Interviewer: The starting design is a nanobody against a zinc finger DksA/TraR C4-type domain-containing protein from Oceanospirillales, possibly just one domain of it.

Target: MKPLTSKQEKQLKTILQSLKAGLQKTLQQTSESAQPVHLDQQAFGRVSRGGALQQQSMAKASEAHIKKRLQMTIKALKRFEADEYGFCPGCDQSIGFPRLEARPETPLCIQCQSKAEQRR

Starting nanobody: QVQLVESGGGLVQAGGSLRLSCAASGFIVGKHYLAWYRQAPGKEREWVAAIRKDGGDTKYADSVKGRFTISRDNAKNTVYLQMNSLKPEDTAVYYCYVKAGGNYWGQGTQVTVSA

Numbering runs sequentially along each chain, with no antibody scheme. How does the nanobody sit?

Designer: Every structure and binding effect here is computed, not measured. The binder's CDR2 meets an acidic patch, where R52 and K59 form salt bridges with target D92, and K53 with target E84. In CDR3, K99 pairs with target E9 and D83, while G101 and N103 hydrogen-bond to target D83 and L4. Binder Y33 and Y97 lie against target F87, and Y37, Y97 and W105 gather around target P3.

Interviewer: What does G101->L do?

Designer: It is predicted to impair binding severely. The glycine's backbone hydrogen-bonds to target D83, and with leucine no reliable complex emerges. The loop may need glycine's flexibility or small size to make that bond.

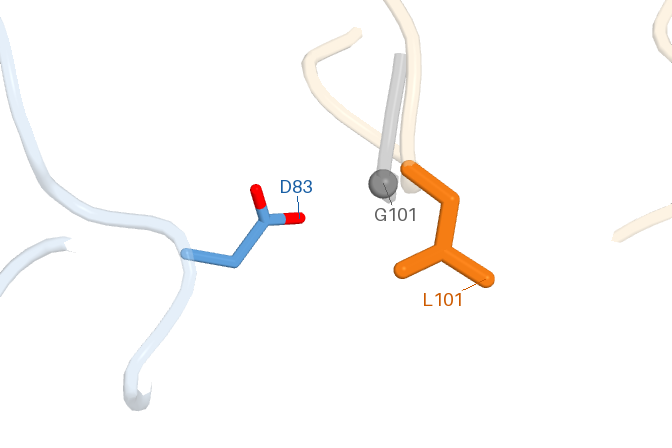
G101->L beside target D83, with the old side chain gray, the new one orange and the target blue. Each close-up shows one of several predicted models, with close polar atoms joined by dashes; only those that persist from model to model count as bonds in the text.

Interviewer: And G101->R with G102->N?

Designer: This variant scores far below the baseline. Arginine might seem a good partner for target D83, but the binder loses both the glycine bonded there and the one brushing target S6, and cannot be placed reliably.

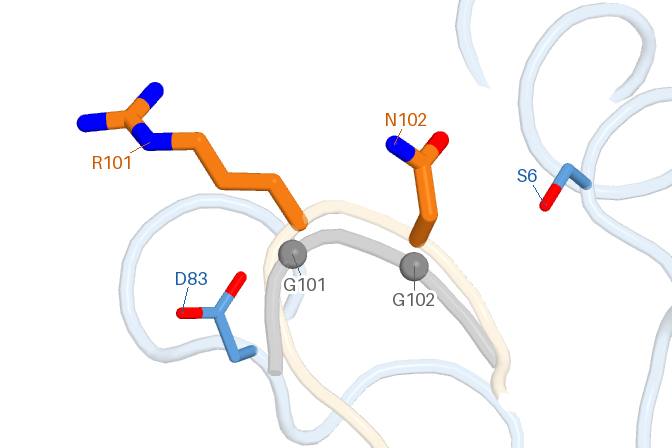
G101->R and G102->N with target S6 and D83.

Interviewer: What about Y97->N and A100->W?

Designer: Predicted binding is greatly impaired, and the pose becomes uncertain. Asparagine removes a ring lying against target P3 and F87, while tryptophan adds bulk where alanine only grazes target D83. Either could be responsible.

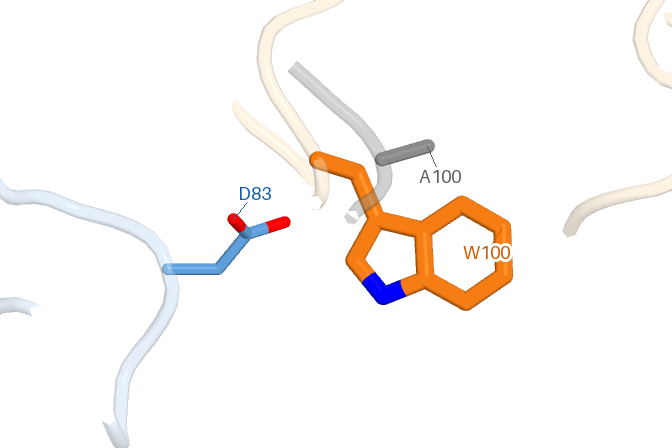
A100->W overlaid on the earlier pose, near target D83.

Interviewer: How do Y33->M and G101->V fare?

Designer: They score far below the baseline, with no dependable placement. Y33 rests on target F87 and D92 and hydrogen-bonds to the D92 backbone. Methionine lacks its ring and hydroxyl, and the glycine facing target D83 goes too.

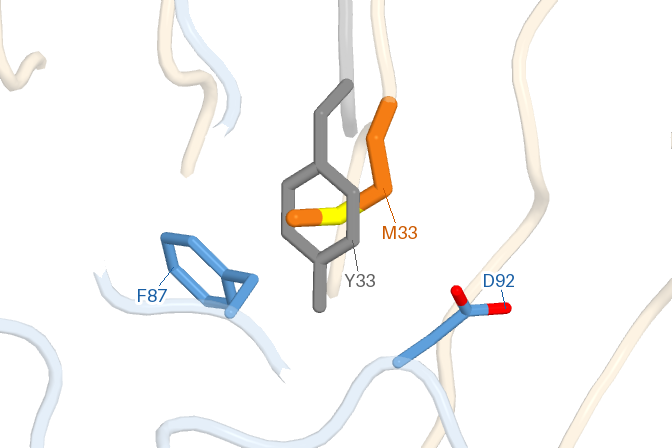
Y33->M with target F87 and D92.

Interviewer: Y33->G with K59->R?

Designer: The pair is predicted to impair binding sharply, leaving the complex unresolved. Arginine keeps the charge that pairs with target D92, so I suspect the missing tyrosine, though neither mutation is isolated.

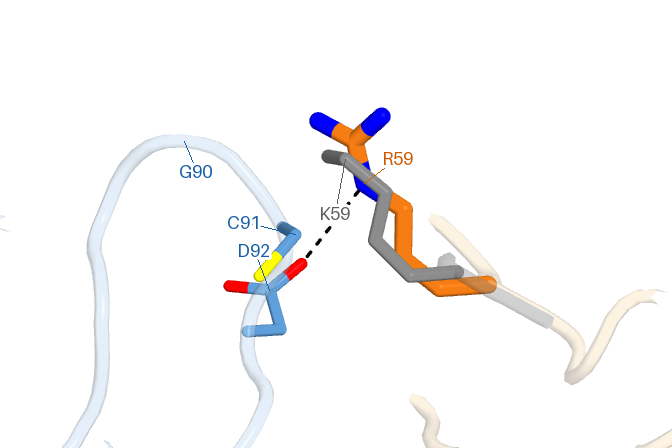
K59->R with target G90, C91 and D92.

Interviewer: What happens with K99->R and A100->Y?

Designer: They are predicted to improve binding, and this becomes the baseline. Like lysine, R99 forms salt bridges with target E9 and D83 and leans on target F87. Y100 only skims target D83, as alanine does. Arginine's broad charged group may span the acids better, but the contacts don't reveal which mutation helps.

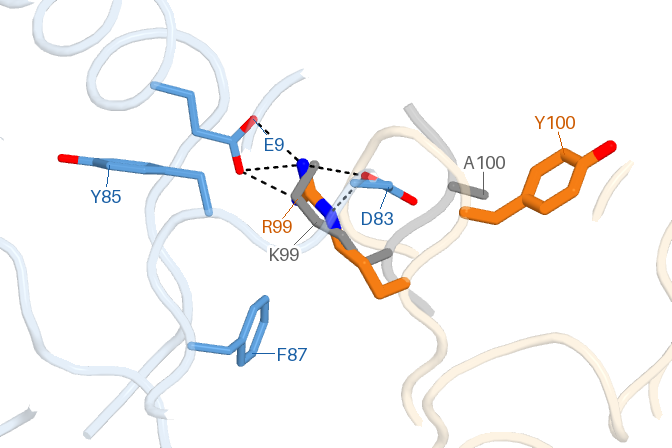
K99->R and A100->Y with target E9, D83, Y85 and F87.

Interviewer: And N103->M on that baseline?

Designer: It scores far lower, without a credible pose. Asparagine hydrogen-bonds to the backbone of target L4. Methionine has no amide to offer, which probably leaves that backbone without a partner.

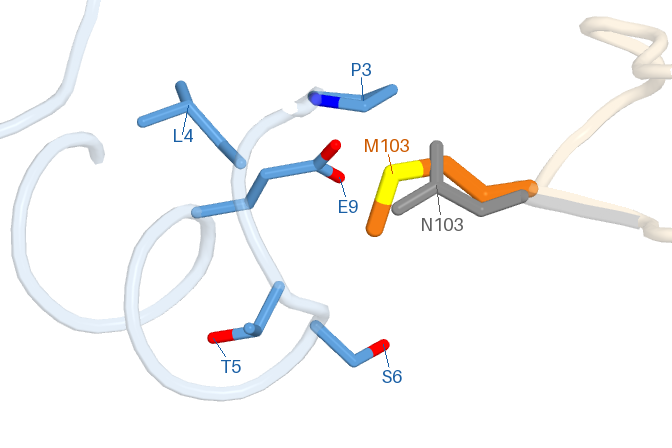
N103->M overlaid on the earlier pose, with target P3, L4, T5, S6 and E9.

Interviewer: What of I28->T and G56->D?

Designer: This variant scores above the baseline, and both mutations carry forward. Neither position, in CDR1 and CDR2 respectively, keeps in touch with the target before or after, so contacts don't explain the gain.

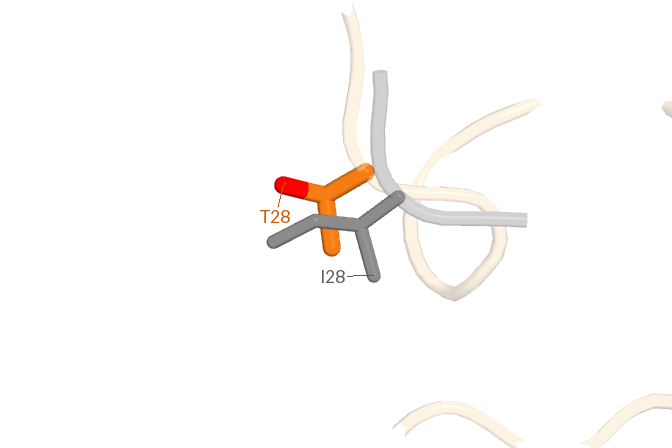
I28->T, with no target residue close enough to show.

Interviewer: Y33->R with N103->L?

Designer: A large impairment of binding is predicted, and no clear complex forms. Arginine replaces the ring on target F87, and leucine cannot reproduce the hydrogen bond to target L4. Any attraction to nearby target D92 apparently fails to compensate.

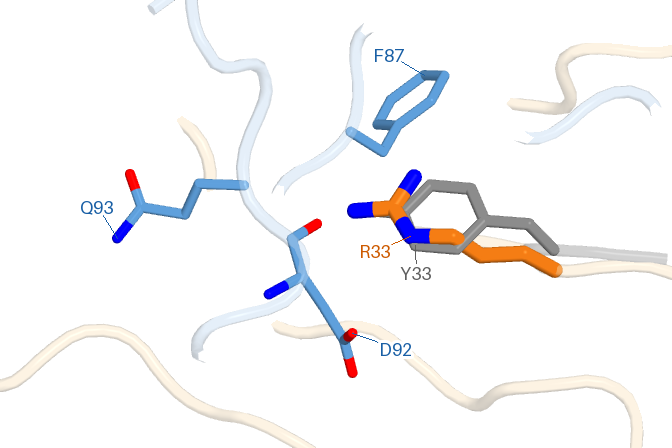
Y33->R overlaid on the earlier pose, with target F87, D92 and Q93.

Interviewer: What does G102->P do?

Designer: It scores far below the baseline, and the placement is unreliable. The glycine has only a glancing contact with target D83, so I infer that proline's rigid backbone distorts CDR3, disturbing its neighbors' hydrogen bonds.

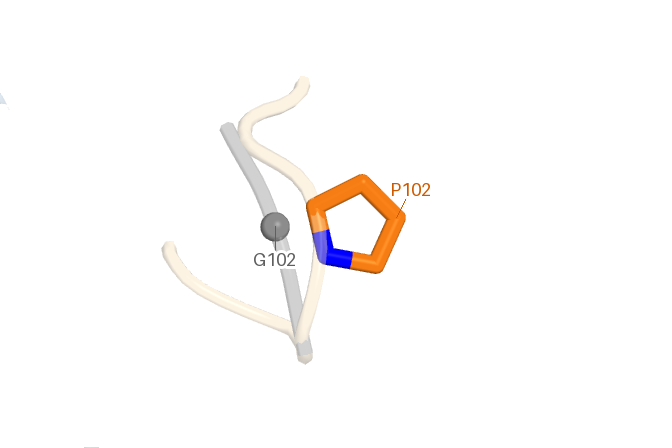
G102->P overlaid on the earlier pose, with no target residue close enough to show.

Interviewer: And R99->K with Y100->V?

Designer: Together they are predicted to impair binding greatly. K99 keeps the salt bridges to target E9 and D83 but loses contact with target F87. V100 grazes target D83 just as tyrosine does.

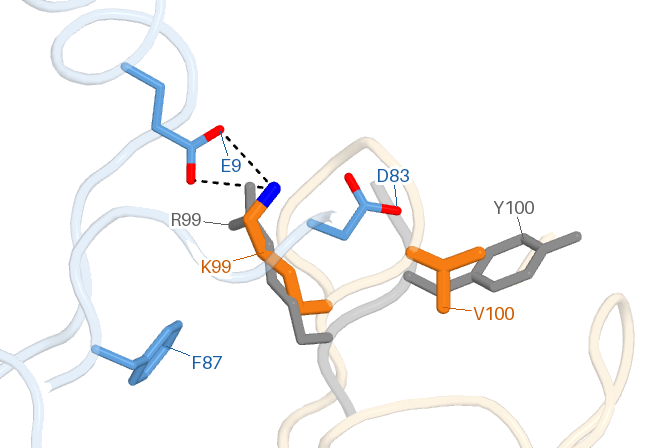
R99->K and Y100->V with target E9, D83 and F87.

Interviewer: What about Y100->V alone?

Designer: That scores far below the baseline too, this time without a trustworthy pose, so valine is enough to do the damage. Tyrosine's faint contact with target D83 doesn't explain it. Since alanine is tolerated in the starting design, valine's branching next to the backbone may strain the loop.

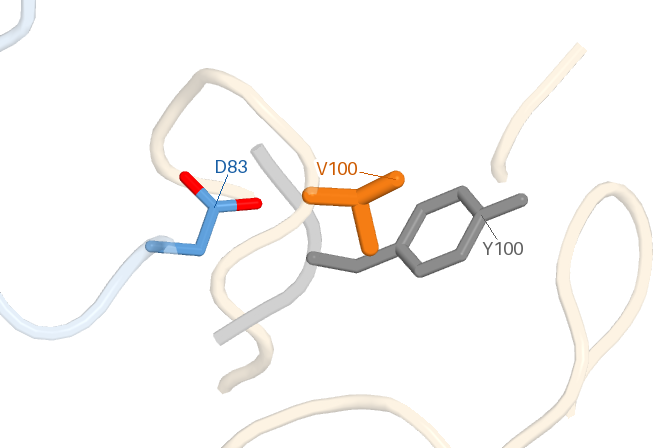
Y100->V near target D83.

Interviewer: How does T58->P fare?

Designer: It is predicted to improve binding and joins the baseline. Neither threonine nor proline makes lasting contact with the target. Proline might steady the CDR2 backbone beside binder K59, but that is conjecture.

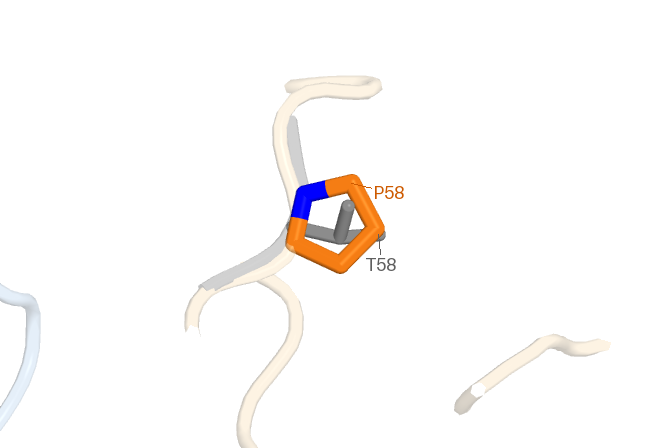
T58->P, with no target residue close enough to show.

Interviewer: K53->P with R99->K?

Designer: The variant scores below the baseline. Proline gives up K53's salt bridge with target E84 and its hydrogen bond to the backbone of target A82. Binder R52 picks up E84 but also nears the like-charged target R79, and binder W47 gains contact with target D92. K99 keeps arginine's contacts, so I suspect position 53, without being able to separate the two.

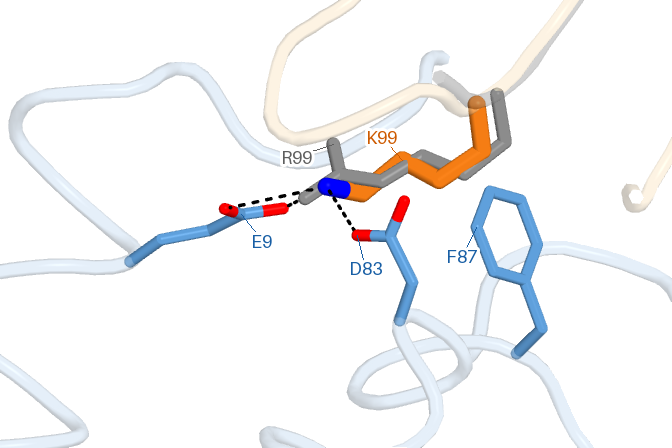
R99->K with target E9, D83 and F87.

Interviewer: And R52->K with Y97->K?

Designer: Binding is predicted to be heavily impaired, with no settled pose. R52 engages both target D92 and the backbone of target P89, which lysine's smaller head may struggle to match. K97, meanwhile, puts a charge where a ring covers the nonpolar target P3 and F87.

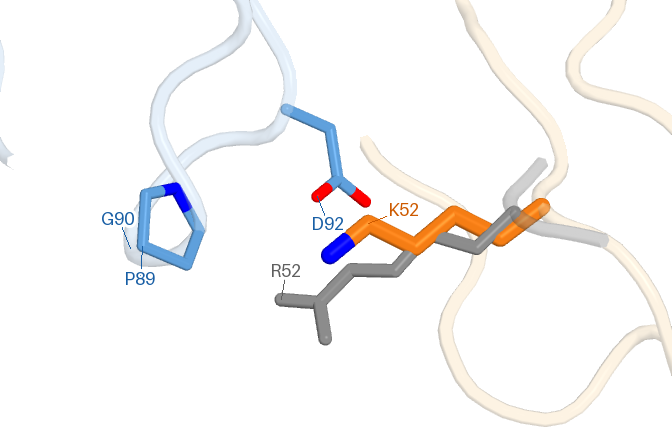
R52->K overlaid on the earlier pose, with target P89, G90 and D92.

Interviewer: What about A50->K and N103->I?

Designer: They score far below the baseline, and the complex is ill-defined. Lysine could in principle pair with target D92, which A50 only brushes, but it may not fit. Isoleucine also forfeits the hydrogen bond to target L4.

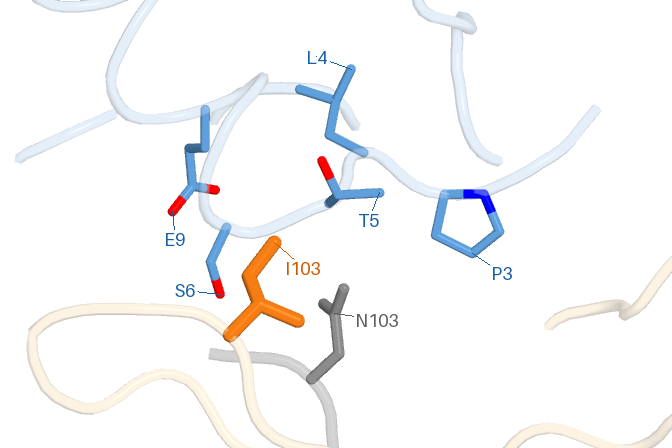
N103->I with target P3, L4, T5, S6 and E9.

Interviewer: What does K59->E do?

Designer: It is predicted to impair binding severely, leaving no reliable pose. In this baseline, K59 lies against target C91 and D92 without its initial salt bridge. A negative charge there probably repels D92.

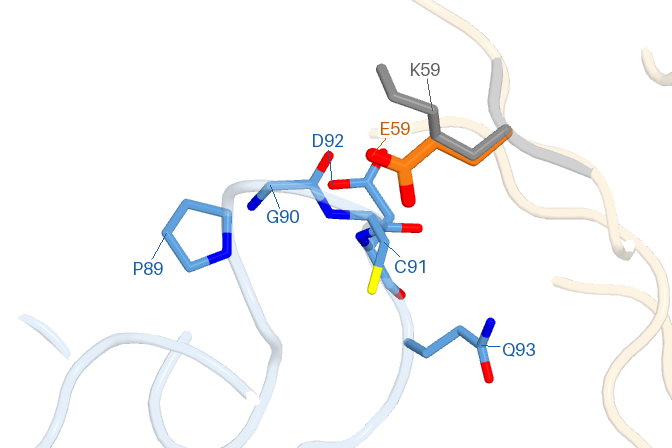
K59->E overlaid on the earlier pose, with target P89, G90, C91, D92 and Q93.

Interviewer: And A50->T?

Designer: It scores far lower than the baseline, even though threonine makes fuller contact with target D92 than alanine. The extra bulk may crowd an aspartate already surrounded by binder Y33, R52 and K59. More contact need not mean a better fit.

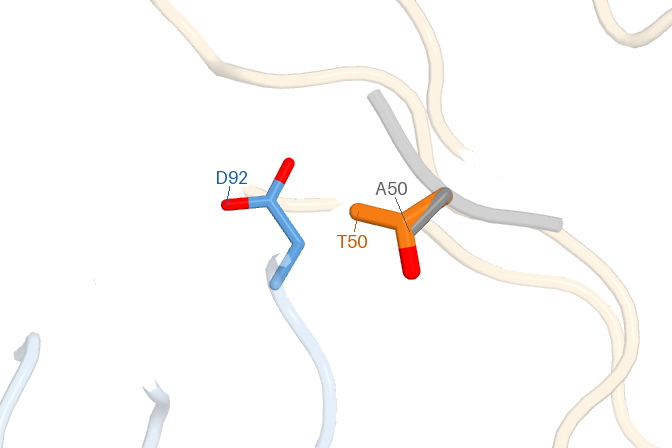
A50->T beside target D92.

Interviewer: A50->E with D54->S?

Designer: This is predicted to impair binding greatly, and the placement is uncertain. Serine removes a binder acid close to target E84, which might be expected to help, but glutamate brings bulk and like charge to target D92. Position 50 is the likelier cause, given the threonine result.

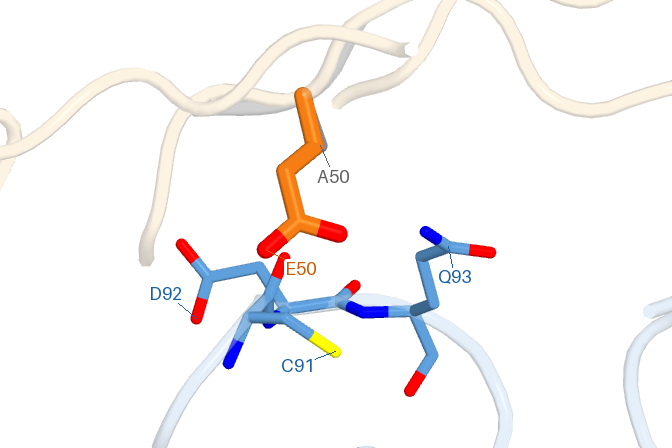
A50->E overlaid on the earlier pose, with target C91, D92 and Q93.

Interviewer: Which design comes out best?

Designer: The one carrying I28->T, G56->D, T58->P, K99->R and A100->Y. It scores far above the start, though its predicted interface is only moderately confident.

Final nanobody: QVQLVESGGGLVQAGGSLRLSCAASGFTVGKHYLAWYRQAPGKEREWVAAIRKDGDDPKYADSVKGRFTISRDNAKNTVYLQMNSLKPEDTAVYYCYVRYGGNYWGQGTQVTVSA

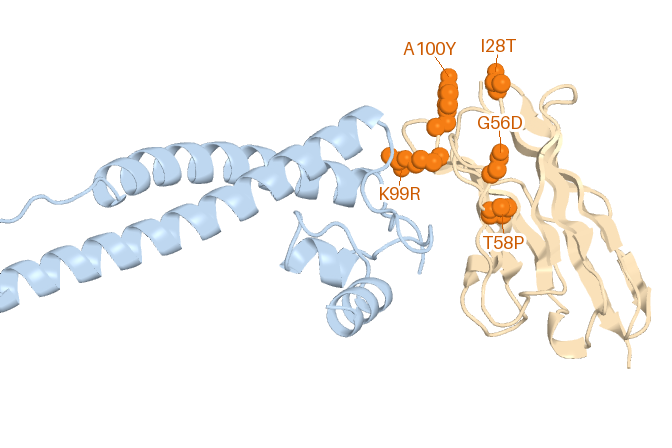
The final complex, with the target pale blue, the binder pale orange and the changed side chains as orange spheres.

Interviewer: So what does this target want from a binder?

Designer: The predictions favor positive charges facing its acids: binder R52 and K59 near target D92, K53 at target E84, and R99 between target E9 and D83. They favor aromatic rings over target F87 and P3, from binder Y33 and Y97, with Y37 and W105 alongside. Several of these positions change only in pairs, so their individual weight is uncertain.

In the binder's CDR3, they favor tyrosine over valine at 100, glycines at 101 and 102, and an asparagine at 103 to bond with the target's backbone. Away from the contacts, P58 and the T28 and D56 pair are predicted to help. They disfavor enlarging binder A50, placing an acid beside target D92, stiffening the glycine turn, and trading a hydrogen-bonding side chain for a greasy one.